# Shaping a nanobody against a Streptomyces carrier domain

The site on this Streptomyces carrier domain-containing protein posed a problem of mixed chemistry. Its helical face offered leucine, methionine and small alanines, interrupted by acidic glutamates and bordered by basic arginines. A binder had to cover the nonpolar surface while accommodating both kinds of charge.

Target sequence: MNTESVVNGNELEIAAMLEAAISADLELPDGQRVDWHMTFVELGLDSAAVVAVSGVAGERLGLEVPPEWLFDHPTIHDLARFLARKTSPEDDRV

Starting nanobody (VHH), 113 residues: DVQLQASGGGSVQAGGSLRLSCVASQNISFFKLMGWYRQVPGSQRERVALIRDDEIDYAGSVEGRFTISRDNAKNSIYLQMNNLKPEDSAVYYCRAVTWPSYWGQGTQVTVSS

Computed backbone of the complex, before any changes:
Amino acid sequence: MNTESVVNGNELEIAAMLEAAISADLELPDGQRVDWHMTFVELGLDSAAVVAVSGVAGERLGLEVPPEWLFDHPTIHDLARFLARKTSPEDDRV
Amino acid sequence: DVQLQASGGGSVQAGGSLRLSCVASQNISFFKLMGWYRQVPGSQRERVALIRDDEIDYAGSVEGRFTISRDNAKNSIYLQMNNLKPEDSAVYYCRAVTWPSYWGQGTQVTVSS
């Protein structure tokens, strides 16, 4: 089992990784924060950036992340919450 | 490159306290999320506590006993561990959660009954 995926499944961990990927794509200065509640469109991501960010998320979480999920969950906060549920065991079924 | 140095581990009897420190070689104000993780030999590393500015998340097993804090001026995060139990014995690692993540080398905590 990939140890990175086990320690990367928390909502905050996912949000921080998405922020880092977006910061790199937008070439933001070191220390500039990305608002987790702005939409990806408002942040200035074009179609190529959406594909790139979805690829990074999938690689780090060890699951397929279709780019369309970024439109369904269009902020770092919403997407991280969604992805955290995808990587969790079903917590209410034990 | 960011290097993280964790310290403050040691041996303590159950019920005791320890304070862990993690000092970064560069400004941690650039990182939103940092945290502490722990690992027992032969097991997977587990999340203990995360901190993003004032937003904090604790593992259920440590909530109420451990307190994470962050001091950007000193490029440090801390973990105050109170009411320690033998099951808290592990190597504790600090992490700057980003892509790629940066990990400290770890500091051993041993709690005897």
């Amino acid at each position: 089992m990939n140890t990175e995926s086990v320690v990367n499944g928390n909502e905050l961990e996912i949000a921080a990784m998405l922020e880092a990927a977006i910061s790199a794509d937008l070439e933001l200065p070191d220390g500039q924060r990305v608002d987790w509640h702005m939409t990806f469109v408002e942040l200035g991501l074009d179609s190529a950036a959406v594909v790139a960010v979805s690829g990074v998320a999938g690689e780090r979480l060890g699951l397929e992340v279709p780019p369309e999920w970024l439109f369904d969950h269009p902020t770092i906060h919403d997407l991280a919450r969604f992805l955290a549920r995808k990587t969790s065991p079903e917590d209410d079924r034990v | 490159d960011v290097q993280l140095q964790a310290s403050g581990g040691g041996s303590v009897q159950a019920g005791g306290s320890l304070r862990l420190s993690c000092v970064a070689s560069q400004n941690i104000s650039f990182f939103k999320l940092m945290g502490w993780y722990r690992q027992v030999p032969g097991s997977q590393r587990e999340r203990v506590a995360l901190i993003r500015d004032d937003e904090i998340d604790y593992a259920g097993s440590v909530e109420g006993r451990f307190t994470i804090s962050r001091d950007n001026a000193k490029n440090s995060i801390y973990l105050q561990m109170n009411n320690l139990k033998p099951e808290d014995s592990a190597v504790y690692y600090c992490r700057a959660v980003t892509w790629p993540s940066y990990w400290g080398q770890g500091t051993q905590v041993t709690v005897s009954s």

All structures, and all verdicts on whether a mutation helped, hurt or preserved binding, were computed rather than measured. Numbering runs sequentially along each chain and follows no antibody scheme. Each candidate was built on, and compared with, the best design so far, called the baseline. Mutations always refer to the binder.

## 1. D57K and V97N

For the variant with D57K in CDR2 and V97N in CDR3, predicted binding deteriorated sharply. D57 had hydrogen-bonded to target N10, and V97 had packed against target E13 and A16. The candidate had no reliable pose. Either the charge reversal or a polar amide beside alanine could have been responsible.

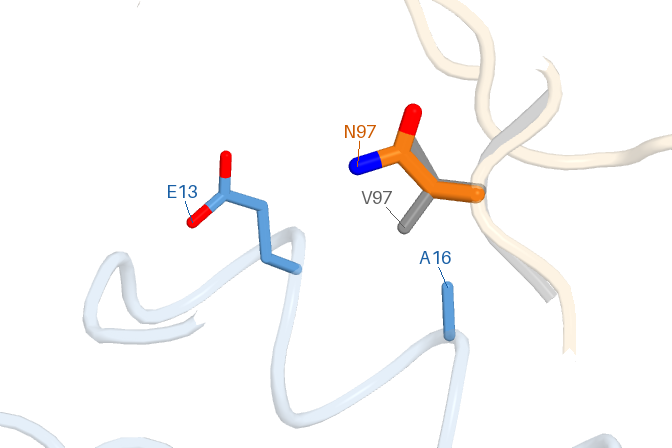
V97N laid onto the earlier pose near target E13 and A16, with the old side chain gray, the new one orange and target residues blue. Dashes in these pictures mark polar contacts in a single prediction; some don't hold up in repeat predictions, and the text doesn't count them.

## 2. F30Y and L50T

Modelling placed F30Y with L50T far below the baseline. F30 in CDR1 had rested on target G31, while L50 in CDR2 had covered target N10, L12 and E13. No dependable pose emerged. Threonine may have been too short and polar to replace leucine, though the mutations were not separated.

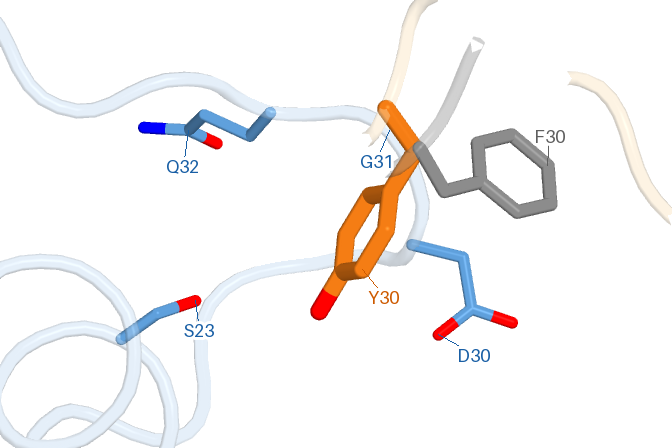
F30Y with target S23, D30, G31 and Q32.

## 3. E55Y

The binder with E55Y was a weaker predicted hit than the baseline. E55 in CDR2 had only grazed target L12, and the tyrosine variant could not be placed with confidence. So faint an original contact did not explain the decline.

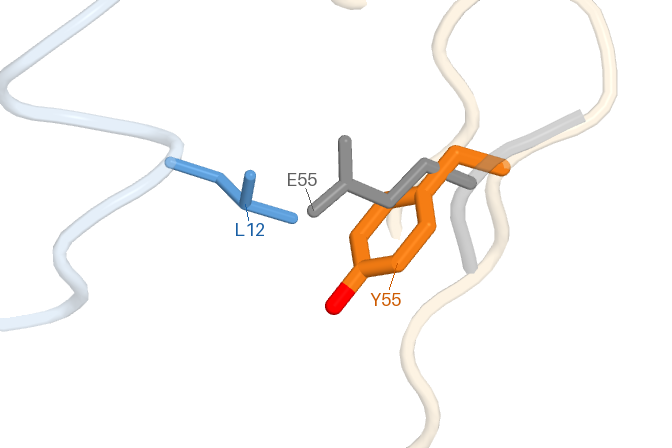
E55Y with target L12.

## 4. F30S and R52Y

F30S with R52Y made the binder far inferior to the baseline in expected binding. The mutations removed the ring lying on target G31 and the CDR2 arginine lying against target W36. The resulting pose was uncertain, and either loss might have mattered.

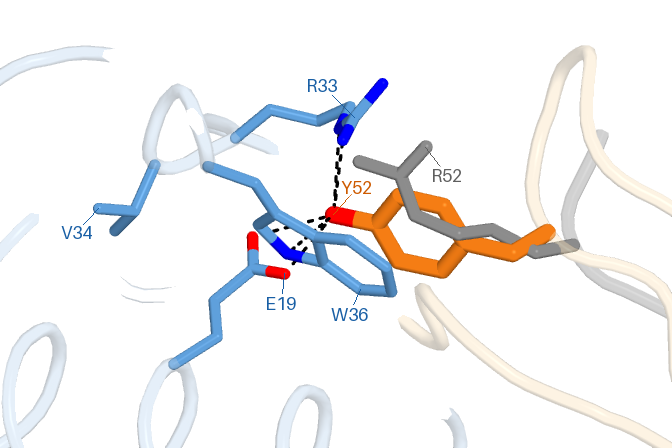
R52Y with target E19, R33, V34 and W36.

## 5. K32Y and D53G

With K32Y and D53G, predicted binding persisted about unchanged. K32 in CDR1 had formed a salt bridge with target E19 but sat near the like charge of target R33; tyrosine merely brushed E19. Glycine removed the salt bridge from D53 in CDR2 to target R33, and framework W103 left target V7. Relief of repulsion may have offset these losses. The baseline was kept.

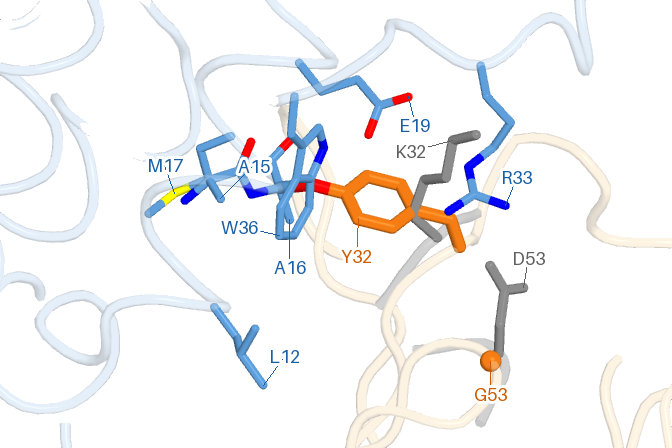
K32Y and D53G with target residues including A16, E19, R33 and W36.

## 6. L33M

The calculation put L33M well below the baseline, by a large margin. L33 in CDR1 had packed against target L12, E13 and A16, and methionine gave no trustworthy pose. Both side chains are nonpolar, suggesting that this spot needed leucine's compact, branched shape.

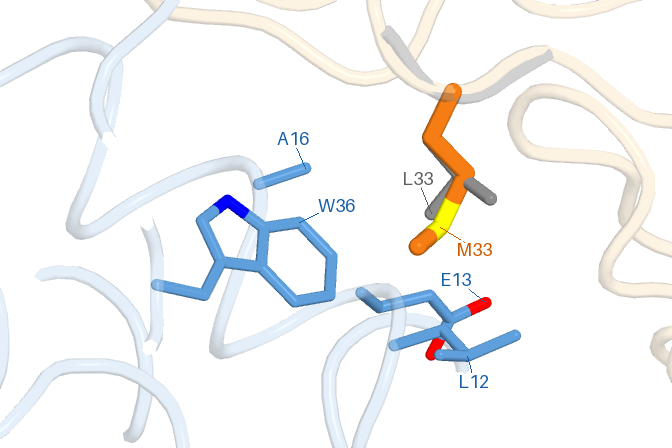
L33M laid onto the earlier pose near target L12, E13, A16 and W36.

## 7. W99L

The W99L binder was a stronger predicted hit than the baseline. The CDR3 tryptophan had packed on target A20, V56 and R60. Leucine kept those contacts and added target M17 and A21, probably because a smaller aliphatic group settled more closely among the helical side chains. Although framework R47 lost its packing and salt bridge with target E13, W99L was carried forward.

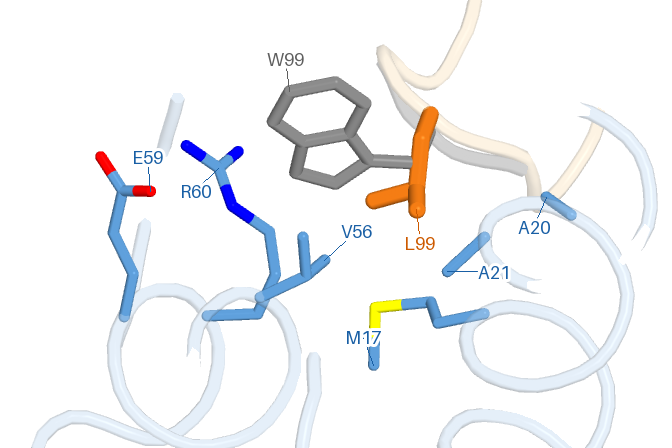
W99L with target M17, A20, A21, V56, E59 and R60.

## 8. D57Y and P100Y

In modelled binding, D57Y with P100Y made the binder superior to the baseline. Y57 packed on target N10 in place of the aspartate's hydrogen bond, while CDR3 position 100 had no stable contact before or after.

The pose shifted. Binder K32 gained packing on target A16 and A20 while leaving target Q32 and R33; binder R47 regained packing on target E13, and V97 lost it. The gain could not be assigned to one mutation, and both entered the baseline.

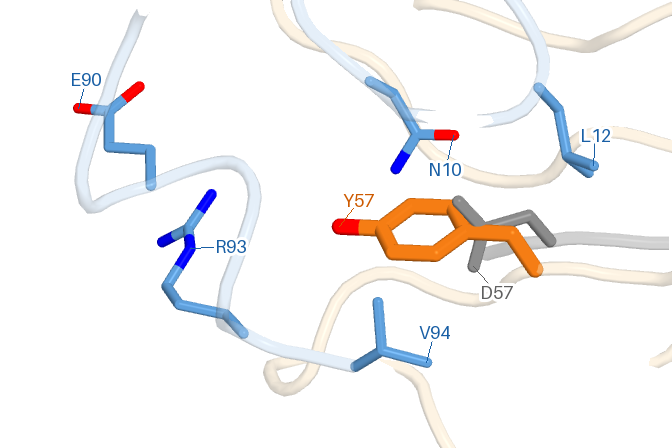
D57Y with target N10, L12, E90, R93 and V94.

## 9. D53T and L99S

For the D53T and L99S variant, predicted binding fell steeply. T53 reduced the salt bridge with target R33 to a hydrogen bond. S99 gave up leucine's packing on target A20 and made a backbone hydrogen bond to target R60. Binder K32 also lost its salt bridge to target E19. The new polar contacts apparently could not compensate, though neither mutation was tested alone.

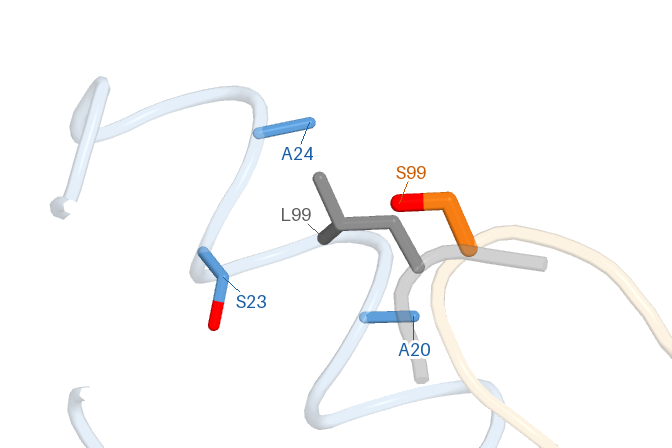
L99S with target A20, S23 and A24.

## 10. F31S

Modelling ranked F31S far beneath the baseline. F31 in CDR1 had hardly reached target R33, whereas serine packed against it. Nearby, binder S29 took over target G31 from F30, and binder K32 lost packing on target A16 and E19. The phenylalanine may therefore have served mainly to shape the loop.

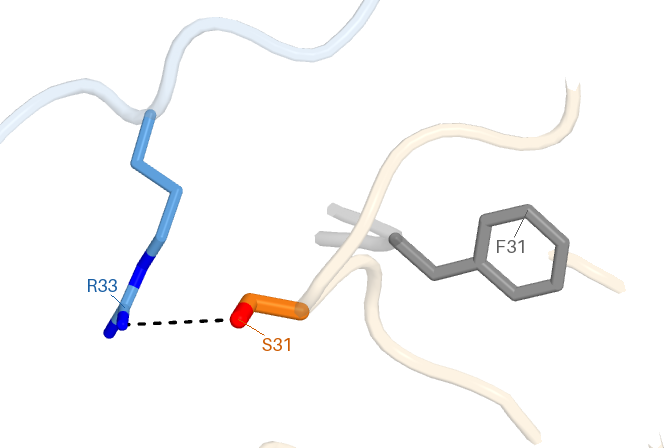
F31S with target R33.

## 11. R52L and Y57A

The binder with R52L and Y57A was a much weaker predicted hit. In this baseline, R52 formed a salt bridge with target E19, hydrogen-bonded to the backbone of target V34 and packed on target W36, despite lying near target R33. Leucine could supply neither polar interaction, and alanine removed the ring on target N10. No convincing pose remained.

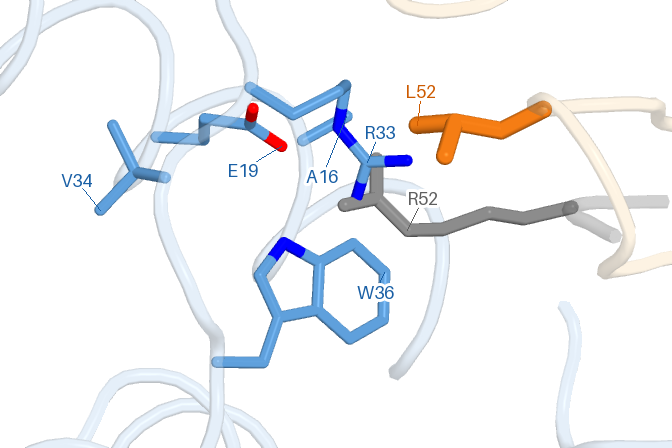
R52L with target A16, E19, R33, V34 and W36.

## 12. R52G and Y57W

R52G with Y57W left the binder inferior to the baseline in expected binding. G52 kept none of the arginine's contacts, and W57 only skimmed target N10 and L12. In the shifted pose, binder K32 left target A20 and approached the positive charge of target R33. Tryptophan's own effect could not be separated from the loss of arginine.

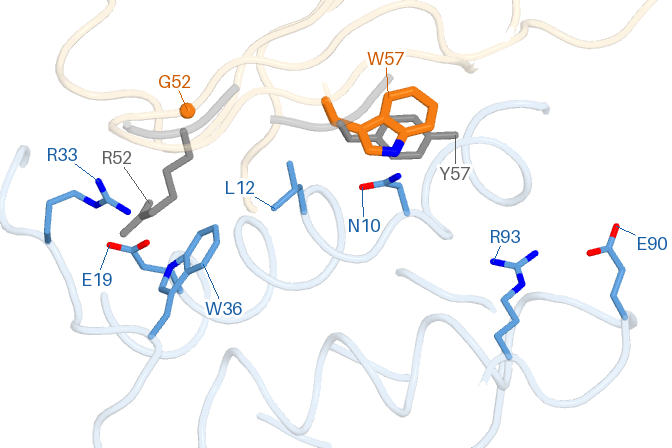
Y57W and R52G with target residues including N10, L12, E19, R33 and W36.

## 13. Y57F

With Y57F, predicted binding stayed essentially the same. Phenylalanine packed on target N10 as tyrosine had, suggesting that the ring did the work and the hydroxyl added little. The baseline retained tyrosine.

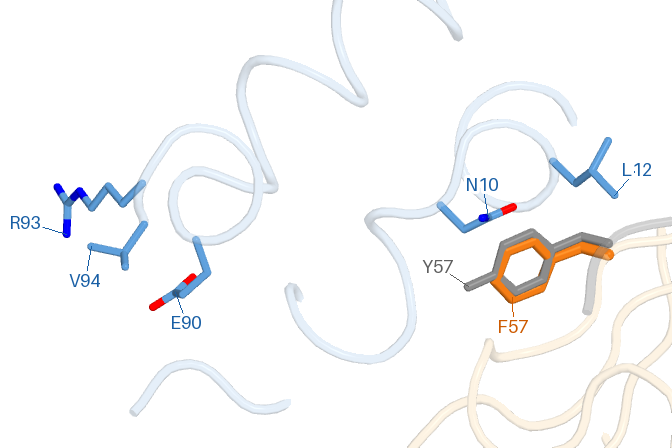
Y57F with target N10, L12, E90, R93 and V94.

## 14. R52F

The calculation placed R52F far below the baseline, with no reliable pose. A phenyl ring might pack against target W36, but it could not pair with target E19 or donate a hydrogen bond to the target V34 backbone. This single mutation suggested that bulk alone could not replace arginine.

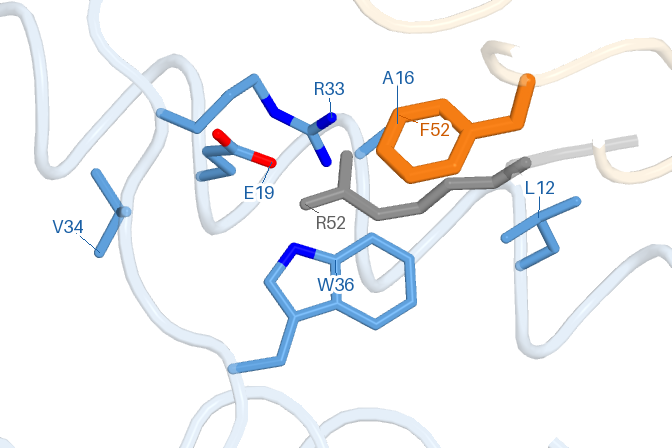
R52F with target L12, A16, E19, R33, V34 and W36.

## 15. Y57L

The Y57L binder was a far weaker predicted hit than the baseline. Leucine packed on target N8 instead of N10, and the pose moved. Binder L50 also lost target N10, and binder K32 lost its salt bridge to target E19. Nonpolar character seemed insufficient without the flat ring.

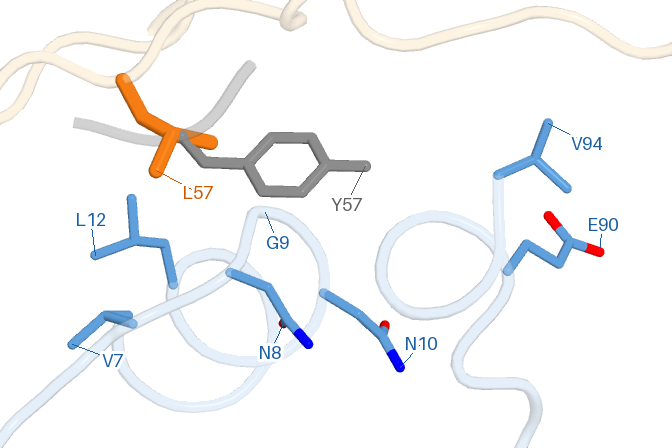
Y57L with target residues including N8, N10 and L12.

## 16. Y57T

In modelled binding, Y57T made the binder greatly inferior to the baseline. Threonine lost target N10 and only grazed target L12. As the pose shifted, binder R47 also left target N10, and the bridge from K32 to target E19 broke. A short polar side chain apparently could not stand in for the ring either.

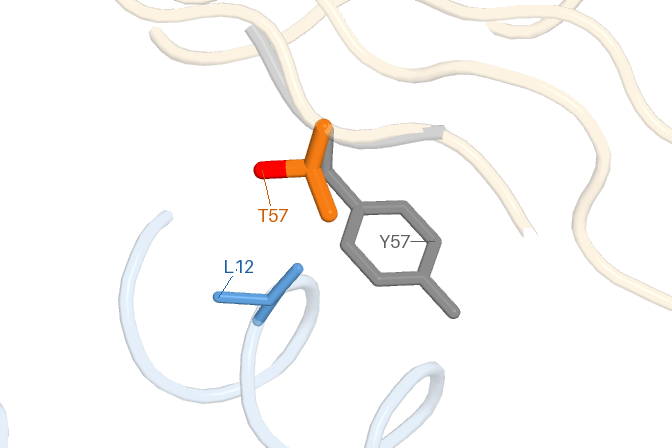
Y57T near target L12, with the old binder laid onto the new pose.

## 17. K32R

For the K32R variant, predicted binding dropped heavily. Arginine kept lysine's salt bridge to target E19 and added a hydrogen bond to target S23, but lost packing on target A20. Binder Y57 also came off target N10. The larger head group may have disturbed the fit, although these modest changes did not fully explain so large a decline.

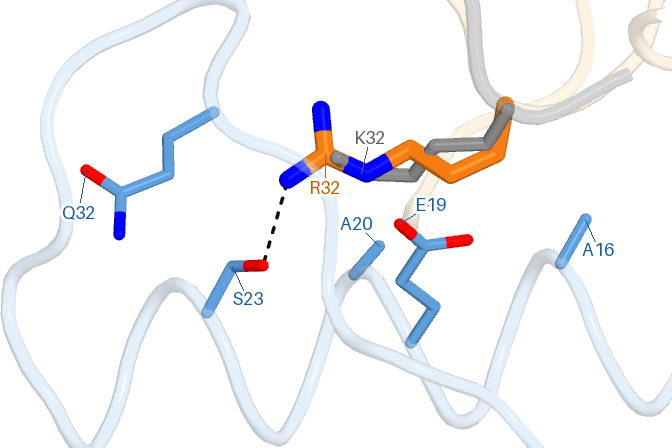
K32R with target A16, E19, A20, S23 and Q32.

## 18. F31K and K32Y

Modelling put F31K with K32Y far behind the baseline. K31 packed against target R33, while Y32 gave up the E19 salt bridge and the packing on target A16 and A20 for glancing contacts with target E19, D30, G31 and Q32. K32Y had been tolerated alongside D53G on the starting design, so the loss of F31 or the changed baseline may have mattered here.

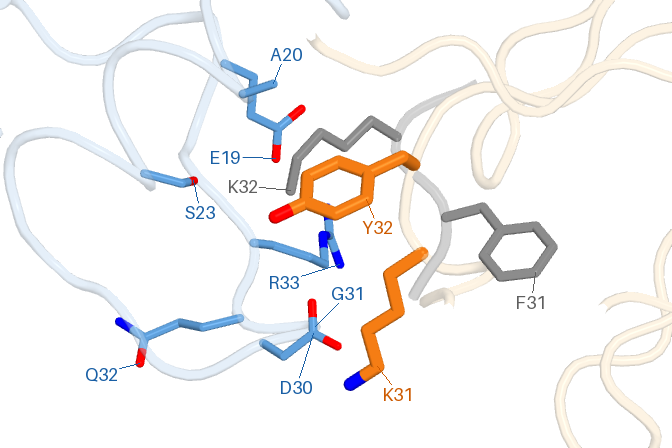
K32Y and F31K with target residues including E19, A20, Q32 and R33.

## 19. I56T and V97I

The binder with I56T and V97I was a stronger predicted hit than the baseline. I56 in CDR2 had only brushed target L12, and threonine made no lasting contact. V97 had packed on target A16 alone; isoleucine, one carbon larger, also reached target E13.

The pose shifted, adding packing from binder R47 to target G9 and from D53 to target R33. Binder K32 lost its E19 salt bridge and neared target R33, while F30 left target G31 and L50 left target N10. Fuller packing at 97 was a plausible benefit, but was not isolated. Both mutations were carried forward.

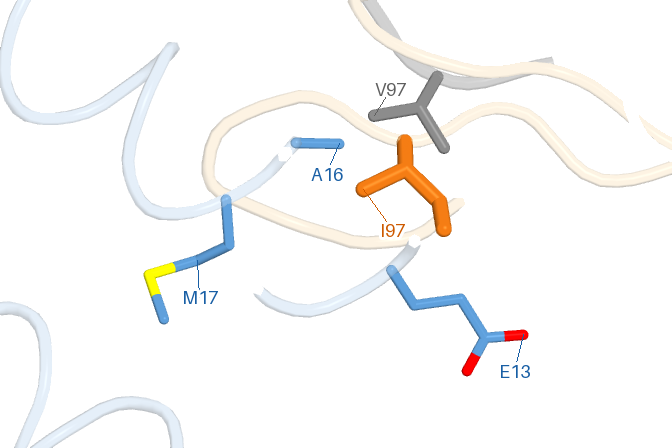
V97I with target E13, A16 and M17.

## The final design

Candidate 19 was the best overall, carrying I56T, D57Y, V97I, W99L and P100Y. Its predicted binding was far better than that of the starting nanobody, and its interface was modelled with confidence.

Final sequence: DVQLQASGGGSVQAGGSLRLSCVASQNISFFKLMGWYRQVPGSQRERVALIRDDETYYAGSVEGRFTISRDNAKNSIYLQMNNLKPEDSAVYYCRAITLYSYWGQGTQVTVSS

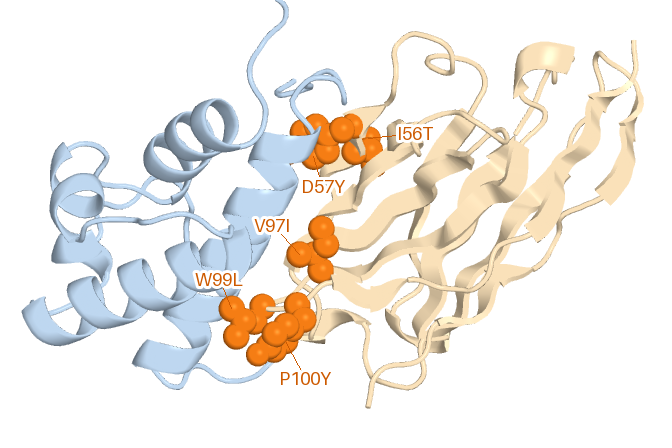
The final complex, with the target pale blue, the binder pale orange and side chains that differ from the start as orange spheres.

## What the target wanted

The predictions favored closely fitted aliphatic side chains along the helical face. Binder L33 and I97 covered target E13 and A16, L33 and L50 met target L12, and L99 lay against target A21 and R60. Shape appeared important, since leucine outperformed methionine at 33 and tryptophan at 99.

Around that core, the predictions favored arginine at binder position 52, which engaged target E19, V34 and W36. Binder Y37, R47 and R95 supplied polar partners for target E13, and D53 paired with target R33, though the first three were never varied. Position 57 suited tyrosine or phenylalanine, and Y57 ended against target L12. Lysine was preferred to arginine at 32, although its salt bridge proved dispensable.

The changes to avoid, on these predictions, were replacing R52, putting leucine or threonine at 57, and trading F31 for serine. Small polar residues at 50, 97 and 99 also looked unpromising, but appeared only alongside other mutations.